# Substitutions in a minibinder against a bacterial Cna B-type domain

The starting design was a 63-residue minibinder, modelled against a bacterial Cna B-type domain-containing protein.

Target sequence: MEGKKTWNDKDNQDGKRPAEITINLLKNGTKINSVKVKEADGWKWKFEGLDKYENGKEITYSITEEQVDGYSVEINGYDVKNSYTPGKTSVQVTKVWEDKNDQDGVRPNSVTIKLLADGKETGKTLTLTKADNWTGTFTDLDEYKEGKKIVYTVEEVKVKDYETVITGDQEKGFTITNIRIKPWTPMIPPTRNIKVTKDWKLLTAEKPVDKIEVELYKD

Starting binder: MRFRLVINFYEGGIAITRFYREDRLIFEELRRDAYDVEIEVDEDDRLIIRFEGQEPIIIDLNN

A model of the two together, with the target as the first chain:
């Protein structure tokens, strides 16, 4: 009598697969033997030397598997399949406008938020509107990939005439703040493309400036 | 290792500070009532950005 183990856990995506399992052999419903099975065994087992008859009656053999935490079990004959549904998570986003309550009348009716996983676009987006109170949630997201927790971040599709600042994280929720941009004059460029070594100081000009850019170099 | 600090100023006293390490954005922060600013690298290799009257932004350049 031979059996094999299969895993339906998305190739151990969450890293929850046990190192070994225990298969029990039952004779007419009574446990008579057990075996521990590992990946090194090819997830296979064999019971040999089994009698076919007892007192002129055919013996019924069956198997069970000792509980594997977090997995459901399906037994078909002598084959065992354990299934694990990977955990799901979500990402909450909130849109904030810094435009003096749309004073200039140029706020769009919607914005598009993109979800990234480990720095790469997932292809998932949300459209946020006033009707949604400028909030939304990416739901039904995988928690792990190849045994490692996925780091989710967000981006916003560029909104004309606004600068965007993104704060927060998945645990706290992301806040996407758009700040209204207007023409700015006079422009006084105080420092541009300066490369500086250690022990330097910069003092900005007293007049308004639209940008300060400092470049630092350290071995 | 290269670092880049960009501060953009907008009407109404808004400043957005962005800090990059090797062209990768490390953090960004929005400040209000942000007009006069002093920028210093101290003896402990910390980049200090001080908008007048506000708590400074302190960045350890040794990380």
């Amino acid at each position: 009598m031979e059996g094999k183990k299969t895993w339906n856990d998305k190739d151990n995506q969450d890293g929850k697969r046990p190192a070994e399992i225990t298969i029990n052999l039952l004779k007419n419903g009574t446990k008579i033997n057990s075996v521990k099975v590992k990946e090194a065994d090819g997830w296979k087992w064999k019971f040999e030397g089994l009698d076919k008859y007892e007192n002129g009656k055919e013996i019924t053999y069956s198997i069970t598997e000792e509980q594997v935490d977090g997995y459901s079990v399906e037994i078909n004959g002598y084959d065992v399949k354990n299934s694990y549904t990977p955990g799901k998570t979500s990402v909450q986003v909130t849109k904030v406008w810094e435009d003096k309550n749309d004073q200039d009348g140029v706020r769009p009716n919607s914005v598009t938020i993109k979800l990234l996983a480990d720095g790469k676009e997932t292809g998932k987006t949300l459209t946020l509107t006033k009707a949604d109170n400028w909030t939304g949630t990416f739901t039904d997201l995988d928690e792990y990939k190849e045994g490692k927790k996925i780091v989710y971040t967000v981006e916003e599709v560029k909104v004309k005439d606004y600068e965007t600042v993104i704060t927060g994280d998945q645990e706290k929720g992301f806040t996407i703040t758009n700040i209204r941009i207007k023409p700015w004059t006079p422009m006084i460029p105080p420092t541009r493309n300066i490369k500086v070594t250690k022990d330097w100081k910069l003092l900005t000009a007293e007049k308004p400036v639209d940008k300060i850019e400092v470049e630092l170099y350290k071995d | 290792m290269r670092f880049r600090l960009v501060i953009n100023f907008y009407e109404g006293g808004i400043a957005i500070t962005r800090f990059y390490r090797e062209d990768r954005l490390i953090f960004e922060e929005l400040r209000r009532d942000a007009y006069d600013v002093e920028i210093e690298v101290d003896e402990d290799d910390r980049l200090i950005i001080r908008f007048e009257g506000q708590e400074p932004i302190i960045i350890d350049l040794n990380n």

The binder's strand 1 lay along target residues D210 to L216, joined to them by backbone hydrogen bonds. Binder Y10 and residues of strands 2 and 3 faced a patch formed by target E163, V165, I179 and I181. On strand 4, binder I39 rested on target I212, and binder V41 on target W200 and L216.

Every structure here, and every gain, loss or lack of change in binding, came from computation rather than measurement. A script chose the substitutions, and each candidate was compared with the template, the best design up to that point. Only a candidate predicted to bind better replaced the template.

## Strands 1 and 4 and the loop at position 32

The first candidate, R4->H, was predicted to leave binding about the same. Binder R4 had lain against target E213 and formed a salt bridge with it. Histidine kept the packing and offered a hydrogen bond instead, which suggested that a polar partner could serve here without a full positive charge.

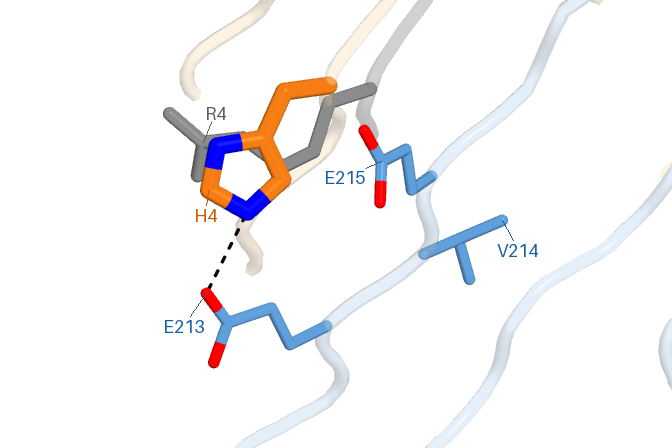
R4->H is shown with target E213, V214 and E215, with the old side chain in gray, the new one in orange and target residues in blue. Throughout, dashed lines are the polar contacts of just the one model drawn; the text goes by what most predictions agree on, which may be fewer bonds.

Together, E38->S and I39->Y were predicted to weaken binding. Binder E38 had no consistent target contact, whereas I39 sat against target I212. A bulky tyrosine might have crowded that hydrophobic spot, but the candidate could not be placed reliably on the target, and neither substitution was tested alone.

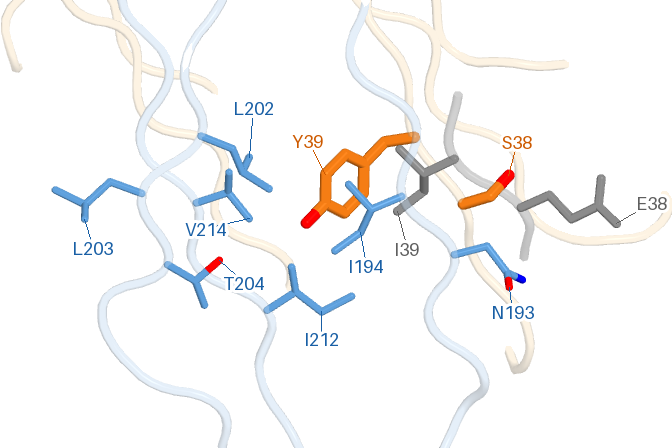
I39->Y and E38->S are shown with target residues including N193, I194, I212 and V214.

The pair R2->Y and V37->P was predicted to weaken binding. In the template, binder R2 only grazed target E215 to Y217, and binder V37 only grazed target I212. The new binding position was too uncertain to yield contacts. Proline lacks a backbone NH and may have disturbed strand 4, although the tyrosine could not be excluded as a cause.

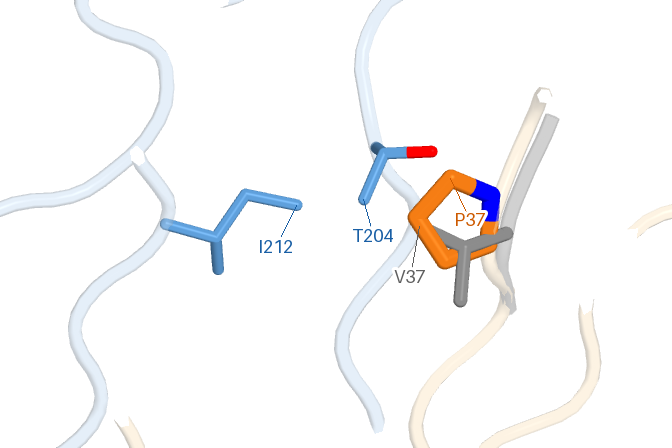
V37->P is shown near target T204 and I212, with the candidate laid onto the template's pose.

R32->E made little difference to predicted binding. It replaced the binder's salt bridge to target E98 with two negative charges close together. Meanwhile binder E11 gained backbone pairing with target K182, and binder V41 lost contact with target L216. The tolerance of a charge reversal suggested that this loop's salt bridge contributed little.

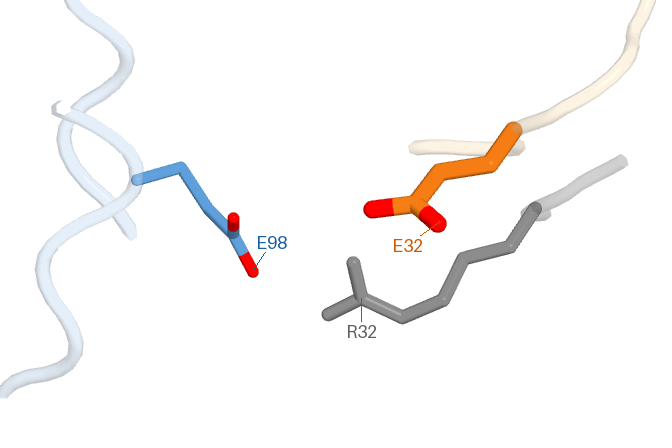
R32->E is shown beside target E98.

On its own, I39->E was predicted to weaken binding. The isoleucine's contact with target I212 gave way to a complex that could not be modelled with confidence. A likely reason was the cost of putting a carboxylate, which prefers water, against a hydrophobic side chain.

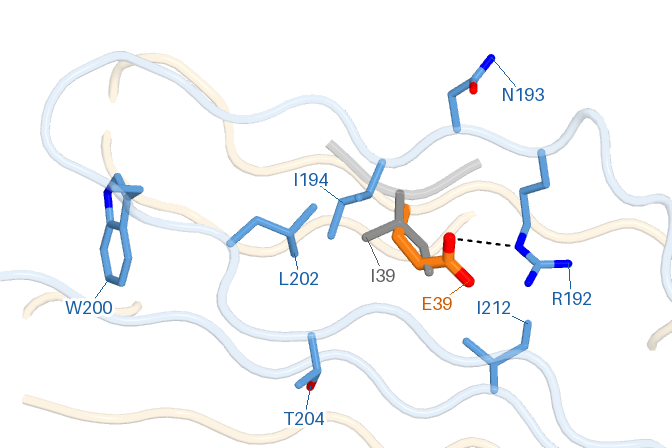
I39->E is shown among target residues including R192, I194, W200 and I212.

With R2->F and I7->E, predicted binding stayed level. Binder F2 reached target L203 and Y217, while binder E7 kept its backbone pairing with target I212 and added a salt bridge to target R192. Binder Y10 and I16, however, lost their packing against target E163, as did binder I14 against target I179. The gains and losses may have cancelled, and the starting design remained the template.

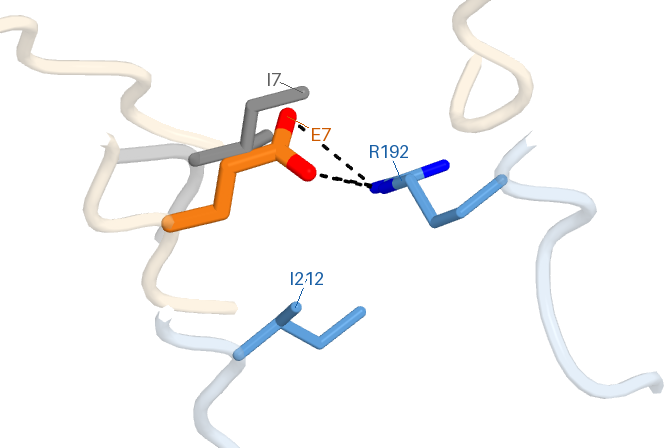
I7->E is shown with target R192 and I212.

## The E163 patch and the strands around it

E28->K was predicted to strengthen binding, and this candidate became the template. The binder's glutamate had leaned on target V165 and hydrogen-bonded to the backbone of target I166. Lysine instead formed a salt bridge with target E163 and a hydrogen bond to the backbone of target T164. Binder L30 picked up the V165 contact, which binder I16 lost. A positive charge probably suited this acidic spot better than a negative one.

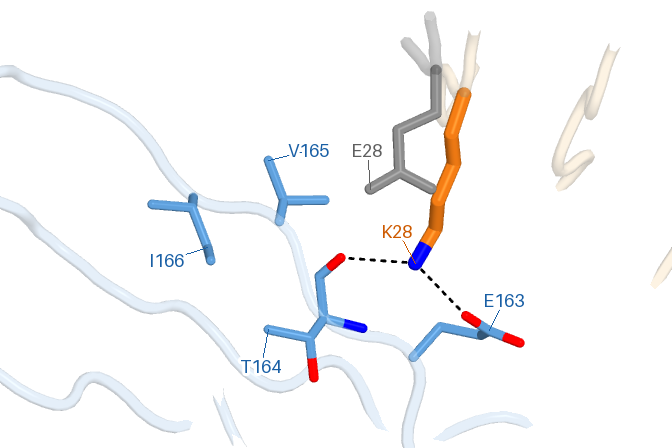
E28->K is shown with target E163, T164, V165 and I166.

The next candidate, Y10->R, was predicted to weaken binding. In the new template, the binder's tyrosine lay against target I181 and K182. Arginine kept the I181 contact and made a salt bridge with target D210, but no longer rested on K182. Nearby, binder I7, F9 and E11 lost contacts with target I212, R192 and K182, respectively. The added charge pair apparently did not make up for the aromatic ring's fit.

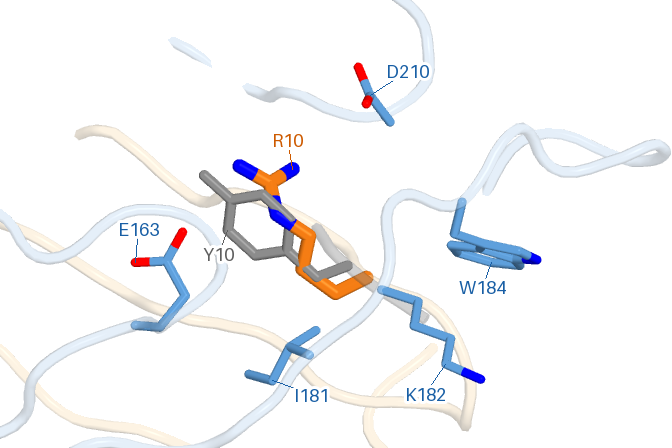
Y10->R is shown with target E163, I181, K182, W184 and D210.

V37->S had no clear effect on predicted binding and was not kept. In this template, binder V37 paired through its backbone with target T191 and N193, and its side chain lay on target R192. Serine made only a glancing contact with T191. The contacts did not explain why those losses cost so little.

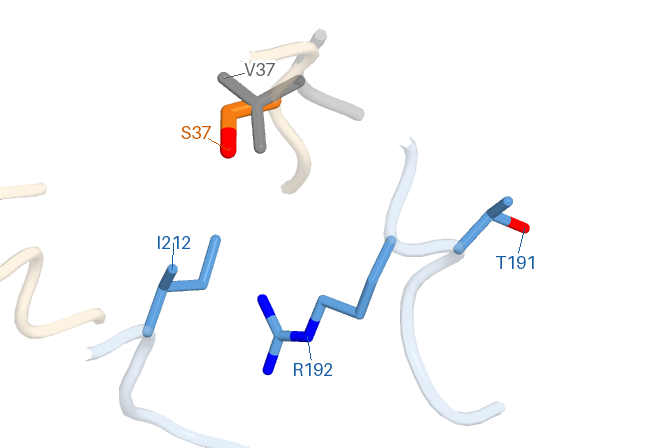
V37->S is shown with target T191, R192 and I212.

Combining Y10->V with V41->L was predicted to weaken binding. The valine at binder position 10 scarcely reached target I181 and K182, where tyrosine had packed. Binder L41 kept the backbone pairing with target K195 and T197 and the contacts with target V196 and W200, but lost target L216. Either loss of hydrophobic contact could have been responsible.

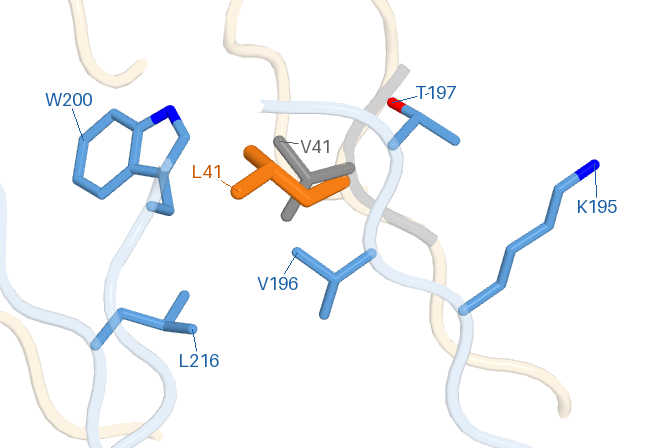
V41->L is shown with target K195, V196, T197, W200 and L216.

For M1->E, the prediction was essentially unchanged binding. Both side chains only brushed target L216, Y217 and K218, so the binder's N-terminal residue seemed too peripheral for its chemistry to matter much.

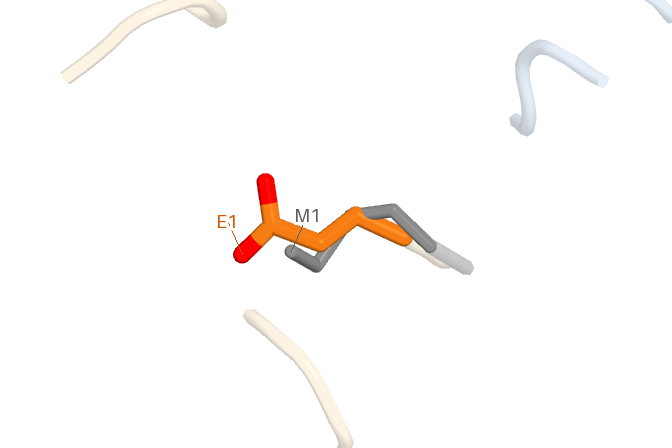
M1->E is shown alone, with no target residue close enough to be drawn.

The candidate carrying Y10->G and V37->D was predicted to weaken binding. Glycine gave up the binder's packing on target I181 and K182. Binder D37 retained the valine's contacts and added a salt bridge to target R192, while binder E11 and E38 gained salt bridges to target K100 and K195. As with arginine and valine at position 10, loss of the ring was a plausible cause, though the aspartate's share could not be separated.

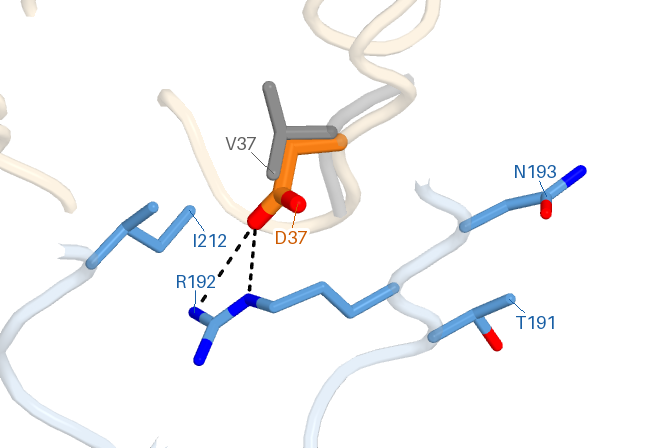
V37->D is shown with target T191, R192, N193 and I212.

## Strand 2 and contacts along the sheet edges

R18->L with I39->L was predicted to weaken binding greatly. Binder R18 had formed a salt bridge with target E163. Binder I39 had paired with the backbone of target N193 and K195 and fitted against target I194 and I212. No dependable arrangement emerged for the candidate. Leucine could not supply the charge at position 18, and its different branching may also have mattered at 39.

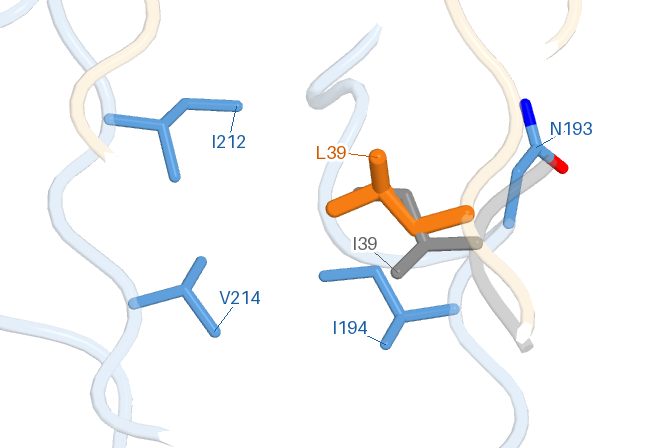
I39->L is shown with target N193, I194, I212 and V214.

R18->L was then paired with E40->D, and this candidate was predicted to weaken binding severely. Again the complex was too uncertain to read. Binder E40 had made only marginal contact with target K195, and aspartate preserved its charge. Suspicion therefore fell on the shared loss of R18 and its salt bridge to target E163, although R18->L was never tried alone.

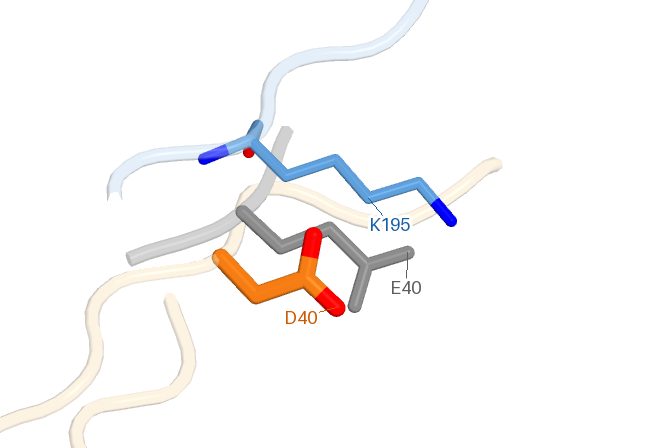
E40->D is shown beside target K195.

L5->A and R32->K left predicted binding much as it was. Binder A5 maintained the backbone pairing with target V214, which did not require a large side chain. Binder K32 preserved the salt bridge with target E98. Neither substitution was carried forward.

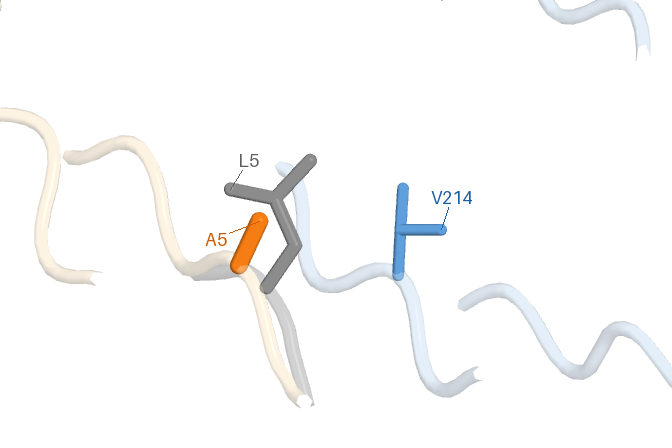
L5->A is shown beside target V214.

The combination of I16->V and E52->D was predicted to strengthen binding, and both entered the template. Binder V16 lay against target E163 as isoleucine had, and position 52 had no lasting target contact before or after. Elsewhere, binder L5 gained packing on target V214 and binder Y35 a backbone hydrogen bond to target R192, though binder R18 came near the like charge of target K158. A small shift in seating may have helped, but the local contacts did not explain the gain or assign it to either substitution.

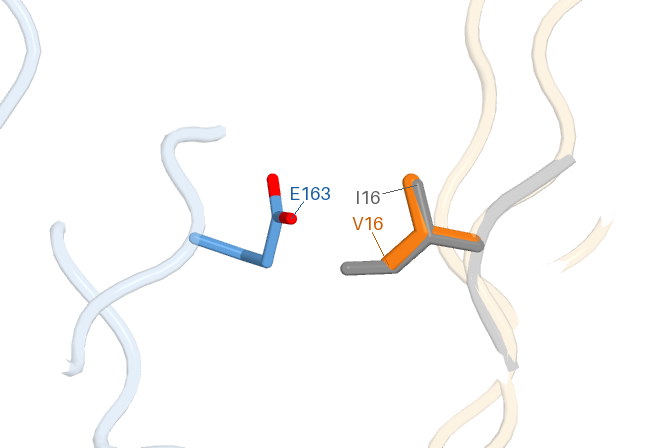
I16->V is shown beside target E163.

## Strands 3 and 4 against E163 and T191

The reversion K28->E was predicted to weaken binding, so lysine stayed. Glutamate returned to target V165 and the backbone of target I166, giving up the salt bridge to target E163 and the hydrogen bond to target T164. Binder Y10 also lost its hydrogen bond to E163 and its contact with target I181. Together with the forward substitution, this supported a preference for positive charge at binder position 28.

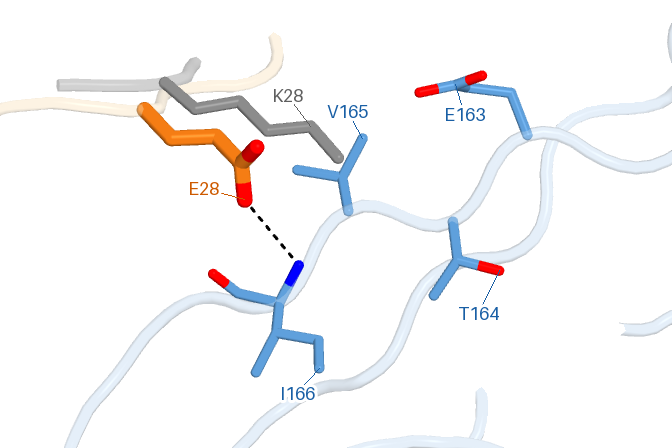
K28->E is shown with target E163, T164, V165 and I166.

Tried on the updated template, V37->S was predicted to strengthen binding and was kept. Binder S37 no longer packed on target R192, but this time it retained the backbone pairing with target T191 and N193. Binder R4 also regained contact with target E215. Since the same substitution had been neutral before I16->V and E52->D, its benefit appeared to depend on the background, perhaps on whether the strand pairing survived.

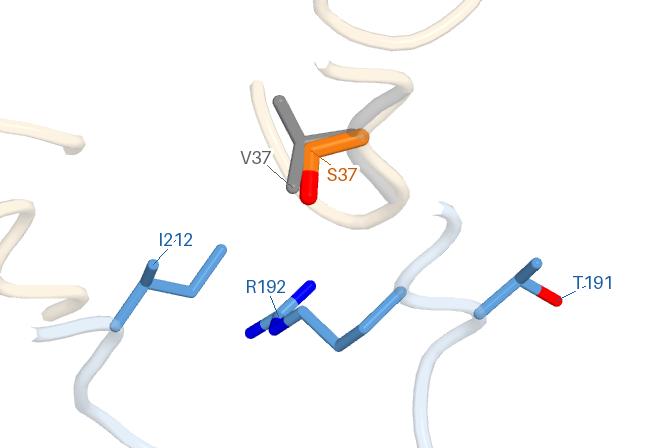
V37->S is shown with target T191, R192 and I212.

## The resulting complex

The best design overall carried I16->V, E28->K, V37->S and E52->D. It was predicted to bind far more strongly than the starting design, and its interface was modelled with confidence.

Final binder: MRFRLVINFYEGGIAVTRFYREDRLIFKELRRDAYDSEIEVDEDDRLIIRFDGQEPIIIDLNN

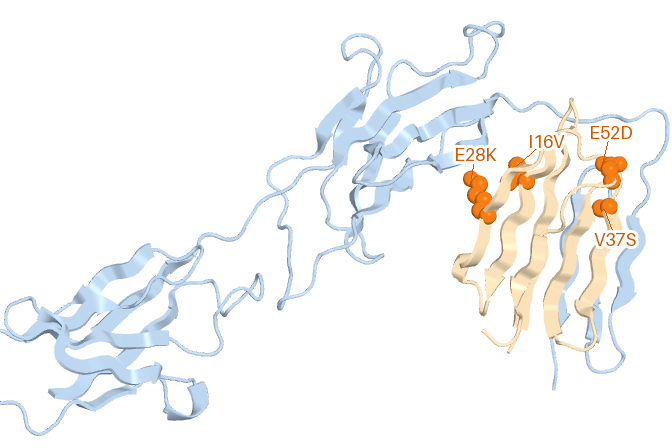
The whole final complex is shown with the target in pale blue, the binder in pale orange and the side chains that differ from the start as orange spheres.

## What the target wants from a binder

The predictions favored a binder that paired with two target strands: binder strand 1 along target D210 to L216, and binder strand 4 along target T191 to T197. Between them, binder I39 covered target I194 and I212, and binder V41 covered target V196, W200 and L216. Both positions were best left as compact, β-branched hydrophobic residues. Every candidate that altered either was predicted to bind more weakly, although only I39->E was tested alone. At binder position 37, serine was neutral or helpful, while proline and aspartate appeared only in weaker pairs.

Around target E163, the predictions favored positive charge, most clearly lysine at binder position 28 and probably arginine at 18. They also favored tyrosine at binder position 10, lying across target I181 and K182. Valine at binder position 16 and aspartate at 52 were supported only as a pair.

Binder positions 1, 4 and 32 tolerated the changes tried, as did 2, 5 and 7 within neutral pairs. The choices to avoid, by these predictions, were an acid at 28 or 39, removal of the charge at 18, and trading the ring at 10 for a small or charged side chain, even when new salt bridges came with it.